# Interface substitutions in a three-helix minibinder against a bacterial sorting domain

## Phe83 and the surrounding strands

A phenylalanine exposed on a β-strand, ringed by lysines, is the most distinctive feature of this site. The target is a secretion system C-terminal sorting domain-containing protein from the Bacteroidota/Chlorobiota group. Every structure and every effect on binding reported here is computed by a prediction model, not measured.

Target sequence: MISSKHRNNQPEIPEKFSLKQNYPNPFNPITLIQFDIPKSGMVKLYIFDVTGRMIDVLVNEELSVGTYEYSFNAGELPSGVYFYKLESDGQKITKKMVLNK

Starting binder, 87 residues: NSEEEFLEKIEEAKKLLKKLRKLWKKMIENDSDDIDDEFFEYMMQMMKIVRWILENLKELPDDFAKKIKKIIRKILNEFNKMLLEDD

Folding the sequences together gives this model.
């Protein structure tokens, strides 16, 4: 899987840990995942299939305070439901996305 | 692996699916975009049971294995249908 990282160089400092619904959704095969990190630290962003199997790790690194956007390319993955989970500072948020090829 | 053990595992998976349906209904009723942590945990537990059953099925008599496969297929279809319905 191929992902890319983007940082907005002029973001407002986010007040809270948040994860946005991917866009587009449904997607084919590329979608954007945006999230806010209000406190510097280790950030993890996982992709899971419906069996709970981790199929990709988009983020696994220290990030500073800010708003981030990563692209997820499903590539050859089959159509269906997937989950993406953001973890940082003991907090976690999971959302659902739908791949429509 | 006894037939009784497989039936017990199936009942466990069915109980987890009931819990998943209750949580799913609650998330829809609350218009929540987020997947509850408890939902994800129960999903992982149910899928571990399903994988165990499928991995051990081939050591059973064909008639019994075929019945178990049908039940597992029903559980998975119901779960997948739930995830795709926005009711």
């Amino acid at each position: 899987m191929i992902s890319s990282k983007h940082r907005n160089n002029q973001p407002e400092i986010p007040e809270k840990f948040s994860l946005k619904q991917n866009y587009p959704n449904p997607f084919n095969p590329i979608t954007l995942i945006q999230f806010d990190i209000p406190k510097s630290g280790m950030v993890k962003l996982y992709i899971f299939d419906v069996t709970g199997r981790m199929i990709d790790v988009l983020v696994n690194e220290e990030l500073s305070v800010g708003t981030y956007e990563y692209s997820f390319n499903a590539g050859e993955l089959p159509s269906g439901v997937y989950f993406y989970k953001l973890e940082s500072d003991g907090q976690k948020i999971t959302k659902k996305m739908v791949l429509n090829k | 692996n006894s037939e009784e053990e497989f039936l017990e595992k199936i009942e466990e998976a069915k109980k987890l699916l009931k819990k998943l349906r209750k949580l799913w209904k609650k998330m829809i009723e609350n218009d929540s975009d987020d997947i509850d942590d408890e939902f994800f945990e129960y999903m992982m537990q149910m899928m571990k049971i399903v994988r165990w059953i499928l991995e051990n099925l081939k050591e059973l008599p064909d008639d019994f294995a075929k019945k178990i496969k049908k039940i597992i297929r029903k559980i998975l279809n119901e779960f997948n249908k739930m995830l795709l319905e926005d009711d």

The phenylalanine is target Phe83. Near it lie target Phe48, Val81 and Val98, all on strands, and a loop formed by Val50, Thr51 and Gly52. Target Lys85, Lys92, Lys95 and Lys96 give the site a strong positive charge.

The binder meets this surface with three helices and a loop. In the starting model, binder Trp24 on helix 1 lies against target Lys96. In the loop before helix 2, binder Asp34 forms a salt bridge with target Lys95, and binder Ile35 touches target Phe83 while pairing backbone to backbone with target Thr94. Helix 2 supplies Asp37, Phe40, Met43, Met47 and Arg51; helix 3 supplies Leu83 and Leu84. This design is the first incumbent, and each mutant below is compared with the incumbent of its moment.

## Helix 2 and helix 3 against Phe48, Phe83 and Val81

The first mutant carries threonine in place of Phe40, on binder helix 2. Its predicted affinity is essentially unchanged, and the incumbent stays. Phe40 rests on target Phe48 and Phe83, whereas Thr40 only grazes target Phe48 and Thr94. Elsewhere, binder Met44 gains contact with target Phe48 and Phe79 with Val50, while Asp37 loses Lys92 and Leu83 loses Val50. These gains may offset the smaller side chain's weaker contact.

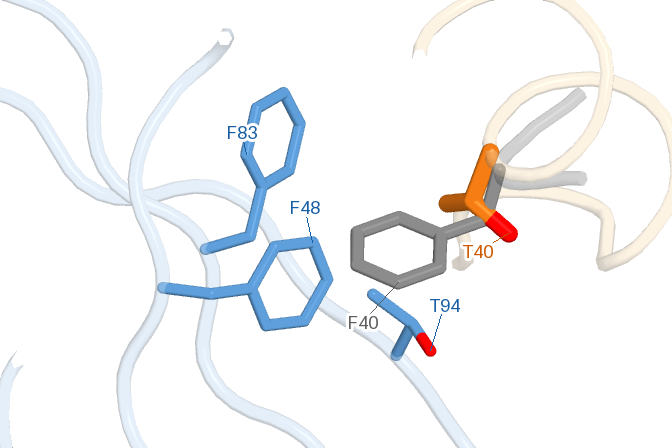
Close-up of threonine (orange) in place of Phe40 (gray), with target Phe48, Phe83 and Thr94 in blue. In every panel, a dashed line is a polar contact in that particular model; the text counts only contacts that most of the models share.

The next substitution is glutamic acid in place of Leu83, on binder helix 3. The mutant is far inferior by the score, so the incumbent is retained. Leu83 covers target Val50 and Val81, and its backbone hydrogen-bonds to target Lys96. With Glu83 the model finds no reliable placement for the residue. A likely reason is that a charged side chain is poorly suited to a spot lined by valines.

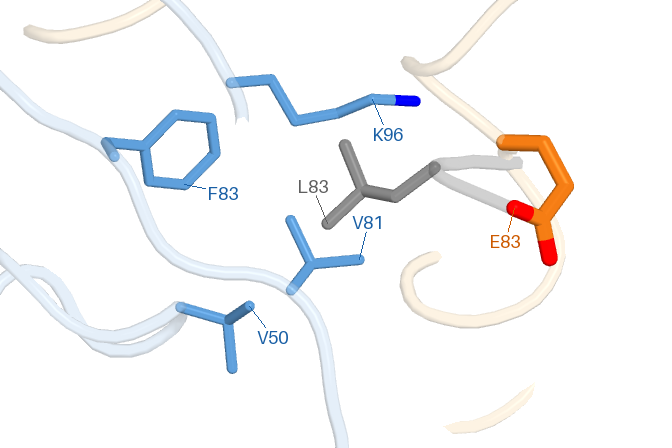
Close-up of glutamic acid in place of Leu83, laid onto the earlier design's pose, with target Val50, Val81, Phe83 and Lys96.

Position 40 is changed again, now with leucine in place of Phe40. This substitution is predicted to strengthen binding, and the mutant becomes the incumbent. Leu40 keeps the contacts with target Phe48 and Phe83 and adds target Thr94, although binder Leu83 loses its contact with target Val50. Leucine stays hydrophobic while being smaller than phenylalanine, which may suit this part of the strand surface.

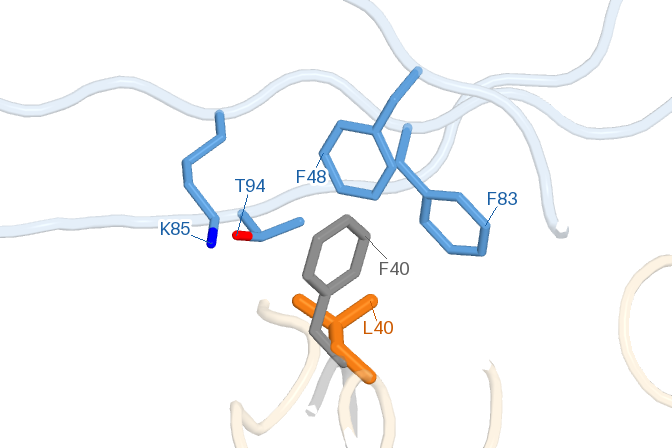
Close-up of leucine in place of Phe40, with target Phe48, Phe83, Lys85 and Thr94.

A double mutant follows on helix 3: lysine in place of Leu83 and isoleucine in place of Leu84. Its predicted affinity is far lower, and neither substitution is kept. Both leucines touch target Val81 in the incumbent, and the backbone of Leu83 also bonds to target Lys96. In the mutant neither new side chain is placed with confidence. Adding positive charge beside target Lys96 is a plausible problem, but the pair does not show how much each change contributes.

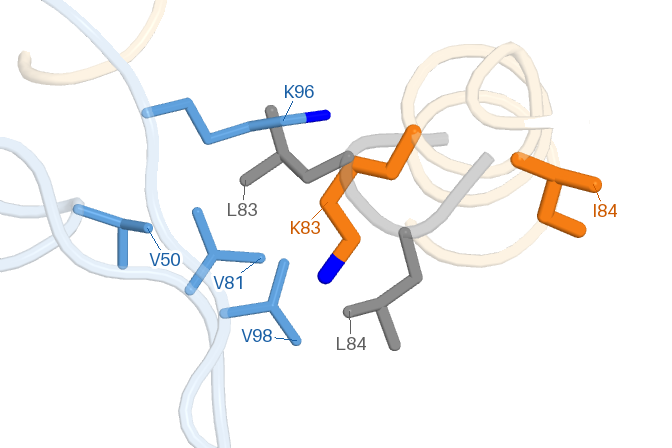
Close-up of lysine in place of Leu83 and isoleucine in place of Leu84, with target Val50, Val81, Lys96 and Val98.

## The lysine strands and the Thr51 loop

Two acidic residues are lengthened together: glutamic acid in place of Asp34, in the loop, and glutamic acid in place of Asp37, at helix 2. The double mutant is superior by the score and becomes the incumbent. Glu34 gives up the salt bridge with target Lys95 and instead lies against target Ile93. Asp37 contacts and pairs with target Lys92; Glu37 retains both interactions and adds a salt bridge with target Lys85. The longer acid at 37 probably helps by reaching a second lysine, yet the gain belongs to the pair, since neither change is tested alone.

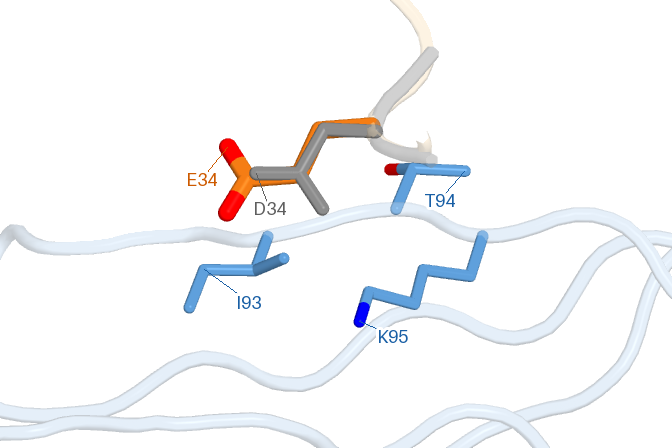
Close-up of glutamic acid in place of Asp34, with target Ile93, Thr94 and Lys95.

Further along helix 2, the substitution is alanine in place of Met47. Predicted affinity is higher, and this mutant takes over as the incumbent. Met47 reaches target Val50 and Thr51, while Ala47 touches Thr51 alone. The improvement therefore comes despite a lost contact. One possible reading is that a small side chain is less crowded against the loop.

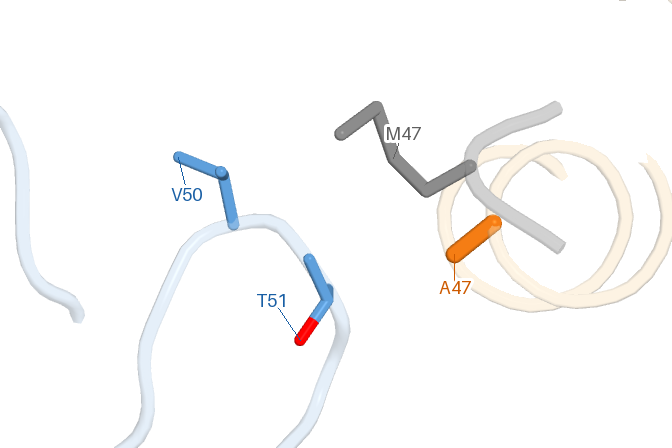
Close-up of alanine in place of Met47, with target Val50 and Thr51.

## Positions 40, 41 and 83 in the new context

With the changes at 34, 37 and 47 in place, phenylalanine replaces Leu40, restoring the original residue. The mutant is predicted to weaken binding by a large margin, and Leu40 stays. Leu40 now touches target Phe48 and Thr94; Phe40 touches both and adds target Phe83. The contact list thus looks fuller while the score falls sharply, so contacts do not explain the result. The greater bulk of phenylalanine may be less well tolerated in this context.

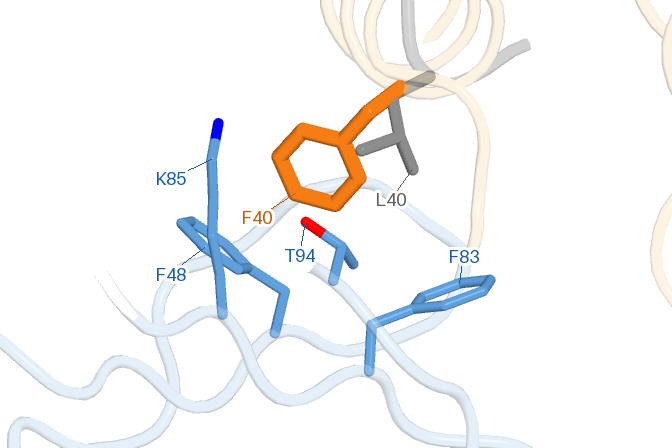
Close-up of phenylalanine in place of Leu40, with target Phe48, Phe83, Lys85 and Thr94.

Next to it on helix 2, aspartic acid replaces Glu41. The score barely distinguishes this mutant from the incumbent, which is kept. Neither Glu41 nor Asp41 holds a steady contact with the target. A small change of length that preserves charge, away from the interface, would be expected to matter little.

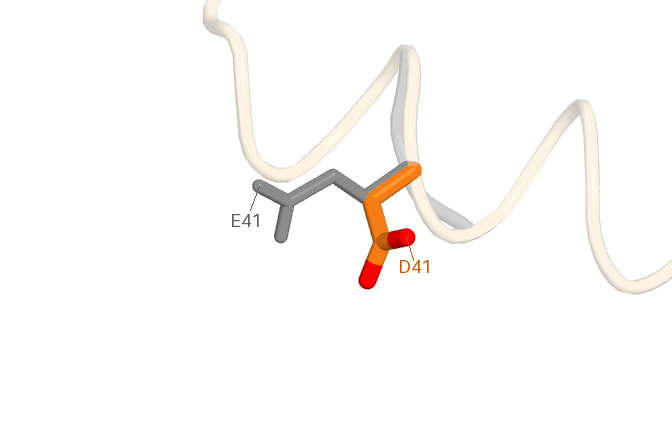
Close-up of aspartic acid in place of Glu41, where no target residue is close enough to be drawn.

On helix 3, proline replaces Leu83. This substitution is far inferior by the score, and leucine remains. In the current incumbent Leu83 contacts target Val81 and Phe83 and keeps its backbone hydrogen bond to target Lys96. The model gives Pro83 no dependable position. Proline generally fits poorly within a helix, which is a reasonable explanation for the loss.

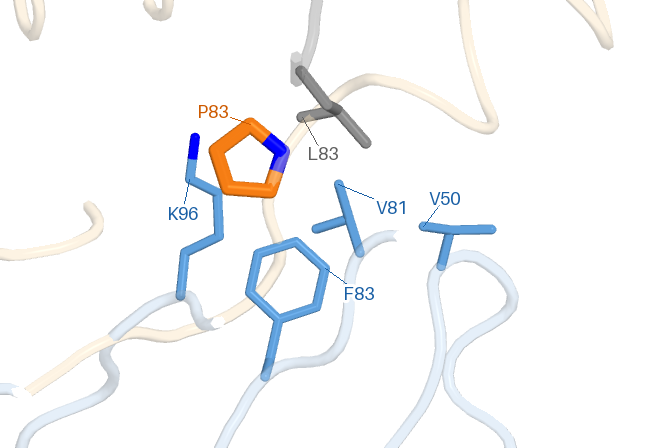
Close-up of proline in place of Leu83, laid onto the earlier design's pose, with target Val50, Val81, Phe83 and Lys96.

Arginine in place of Leu40 puts a positive charge on helix 2. Predicted affinity drops steeply, and the incumbent is unchanged. Leu40's contacts with target Phe48 and Thr94 give way to a side chain that the model cannot locate with confidence. A likely cause is the exchange of a hydrophobic group for a charged one on a target surface that is already rich in lysine.

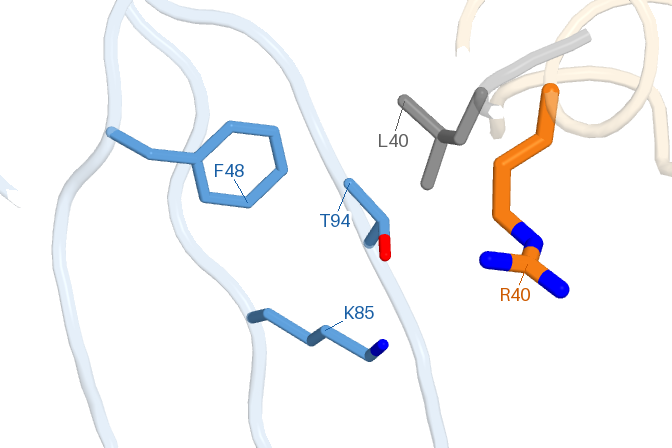
Close-up of arginine in place of Leu40, with target Phe48, Lys85 and Thr94.

Glutamine in place of Leu83 tests a polar side chain without a charge. It, too, is predicted to weaken binding greatly, and leucine is kept. The contacts with target Val81 and Phe83, and the backbone bond to target Lys96, are no longer seen in any trustworthy placement. Polarity alone may therefore be enough to make a side chain unsuitable here.

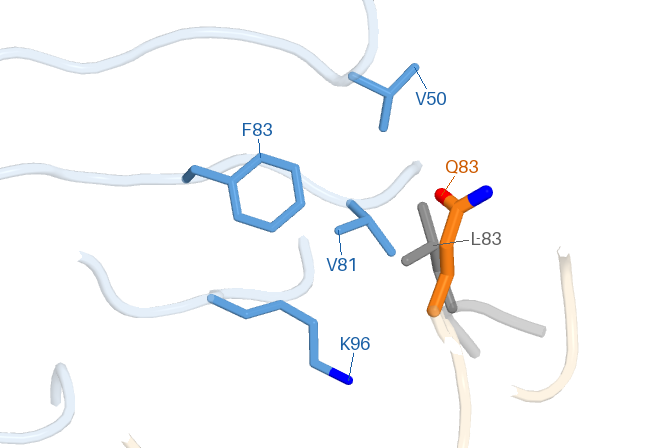
Close-up of glutamine in place of Leu83, with target Val50, Val81, Phe83 and Lys96.

The following double mutant has glutamic acid in place of Asp33, in the loop, and phenylalanine in place of Leu40. It scores far below the incumbent, and both substitutions are dropped. Glu33 preserves the salt bridge that Asp33 makes with target Lys95. Phe40 keeps target Phe48, loses Thr94 and gains Phe83. Since phenylalanine at 40 produces a large loss by itself in this same incumbent, it could account for the result; the effect of Glu33 remains unresolved.

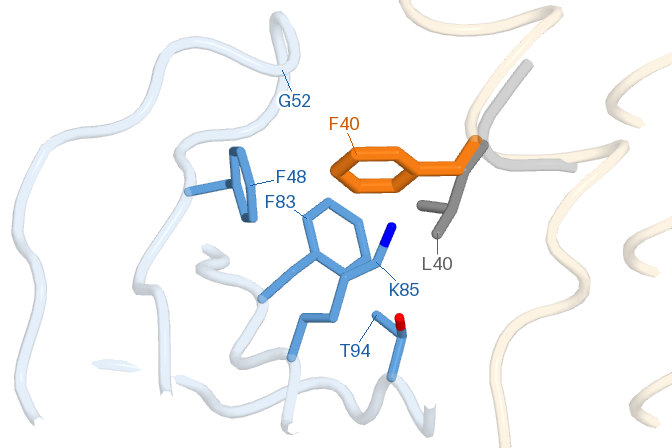
Close-up of phenylalanine in place of Leu40, with target Phe48, Gly52, Phe83, Lys85 and Thr94.

## Around Val50, Thr51 and Thr94

Two helix 2 positions change together: valine in place of Met43 and threonine in place of Ala47. Predicted affinity is far lower, and the incumbent holds. Met43 spans target Val50 and Phe83, but Val43 makes only slight contact with Val50. Thr47 still touches target Thr51, as Ala47 does. The shorter reach of valine is a plausible contributor, though the two effects cannot be separated.

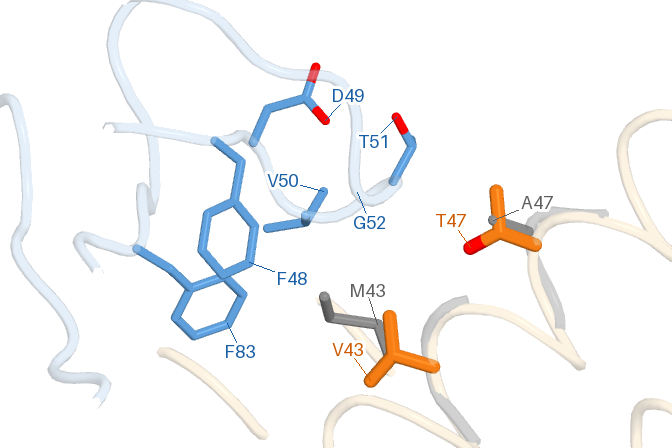
Close-up of valine in place of Met43 and threonine in place of Ala47, with target Phe48, Asp49, Val50, Thr51, Gly52 and Phe83.

In the loop, methionine replaces Ile35. The mutant is far inferior by the score, so isoleucine stays. Yet Met35 reproduces every contact of Ile35: target Phe83, Thr94 and Lys95, plus the backbone pairing with Thr94. Binder Met44 even gains target Phe48, and the side chain of binder Arg51 hydrogen-bonds to the backbone of target Thr51. Nothing in these contacts explains the decline.

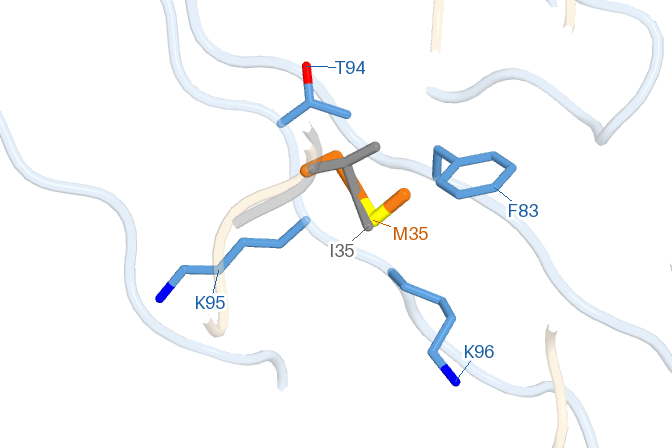
Close-up of methionine in place of Ile35, with target Phe83, Thr94, Lys95 and Lys96.

Another double mutant joins helices 2 and 3, with valine in place of Ala47 and leucine in place of Phe79. It is predicted to bind much more weakly, and neither change is retained. Val47 still meets target Thr51, but Leu79 has no steady contact where Phe79 touches target Val50. Binder Met43 also loses target Phe83, and Leu83 loses Val81. New contacts from binder Asp33 to Lys95, Ile35 to Lys96 and Glu37 to Thr94 do not rescue the score. Lost hydrophobic contact may be responsible, but the pair leaves the individual effects open.

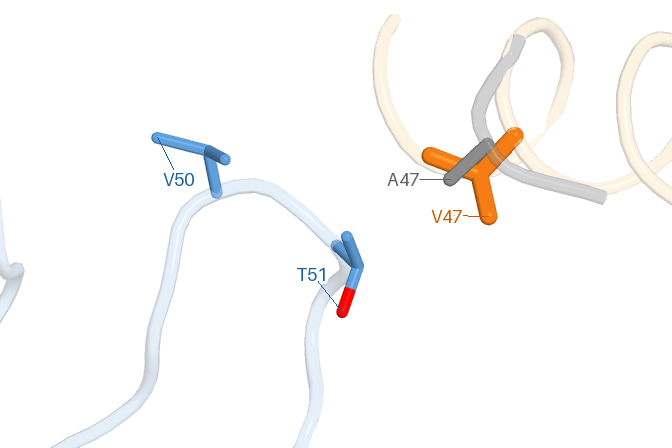
Close-up of valine in place of Ala47, with target Val50 and Thr51.

## Helix 1 at Lys96

On helix 1, tyrosine replaces Trp24. Predicted affinity is level with that of the incumbent, which keeps its tryptophan. Trp24 lies against target Lys96, while Tyr24 hydrogen-bonds to the same lysine. Tyrosine is aromatic but also carries a polar hydroxyl, so one type of interaction may make up for the other.

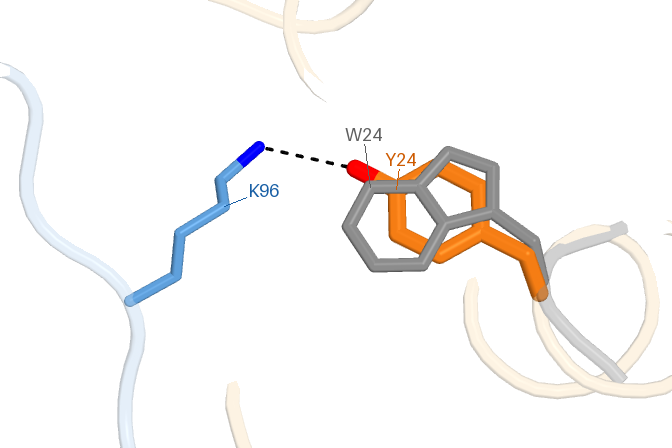
Close-up of tyrosine in place of Trp24, with target Lys96.

## The complete interface

The best design overall combines leucine at 40, glutamic acid at 34 and 37, and alanine at 47. Its predicted affinity is far higher than that of the starting design, and the model is confident in the interface.

Final binder sequence: NSEEEFLEKIEEAKKLLKKLRKLWKKMIENDSDEIDEEFLEYMMQMAKIVRWILENLKELPDDFAKKIKKIIRKILNEFNKMLLEDD

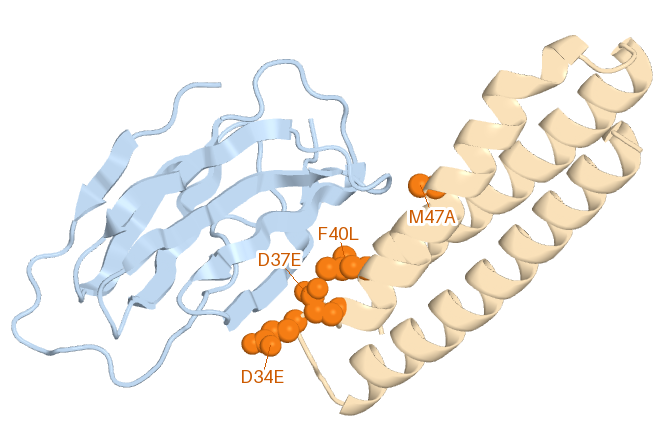
The whole final complex, with the target in pale blue, the binder in pale orange and the side chains that differ from the start as orange spheres.

## What this target wants from a binder

The predictions favor a hydrophobic core flanked by acidic groups. At the center, binder position 83 calls for leucine: glutamic acid, glutamine and proline each fail alone, and lysine fails alongside a change at 84. Leucine there serves target Val81 and Phe83, and its backbone reaches Lys96. Position 40 also favors leucine, facing target Phe48 and Thr94. Arginine is strongly disfavored, and phenylalanine, acceptable in the starting design, becomes costly in the improved one.

Around this core, the predictions support keeping isoleucine at 35, methionine at 43 and phenylalanine at 79. The case for 35 rests on a single substitution that contacts do not explain; the cases for 43 and 79 rest on paired changes. Facing the Thr51 loop, alanine at 47 is preferred to methionine, while threonine and valine appear only in pairs that score poorly.

Toward the lysines, acidic side chains are the natural match. Glutamic acid at 37 can engage target Lys85 and Lys92, and Asp33 pairs with Lys95, though the benefit at 37 is shared with the change at 34. An aromatic residue at 24 suits Lys96, with tryptophan and tyrosine predicted to be equivalent. What the predictions advise against is placing charge or polarity at 83, or positive charge at 40. They also caution against judging a substitution by its number of contacts: the change at 47 improves the score with fewer, and phenylalanine at 40 lowers it with more.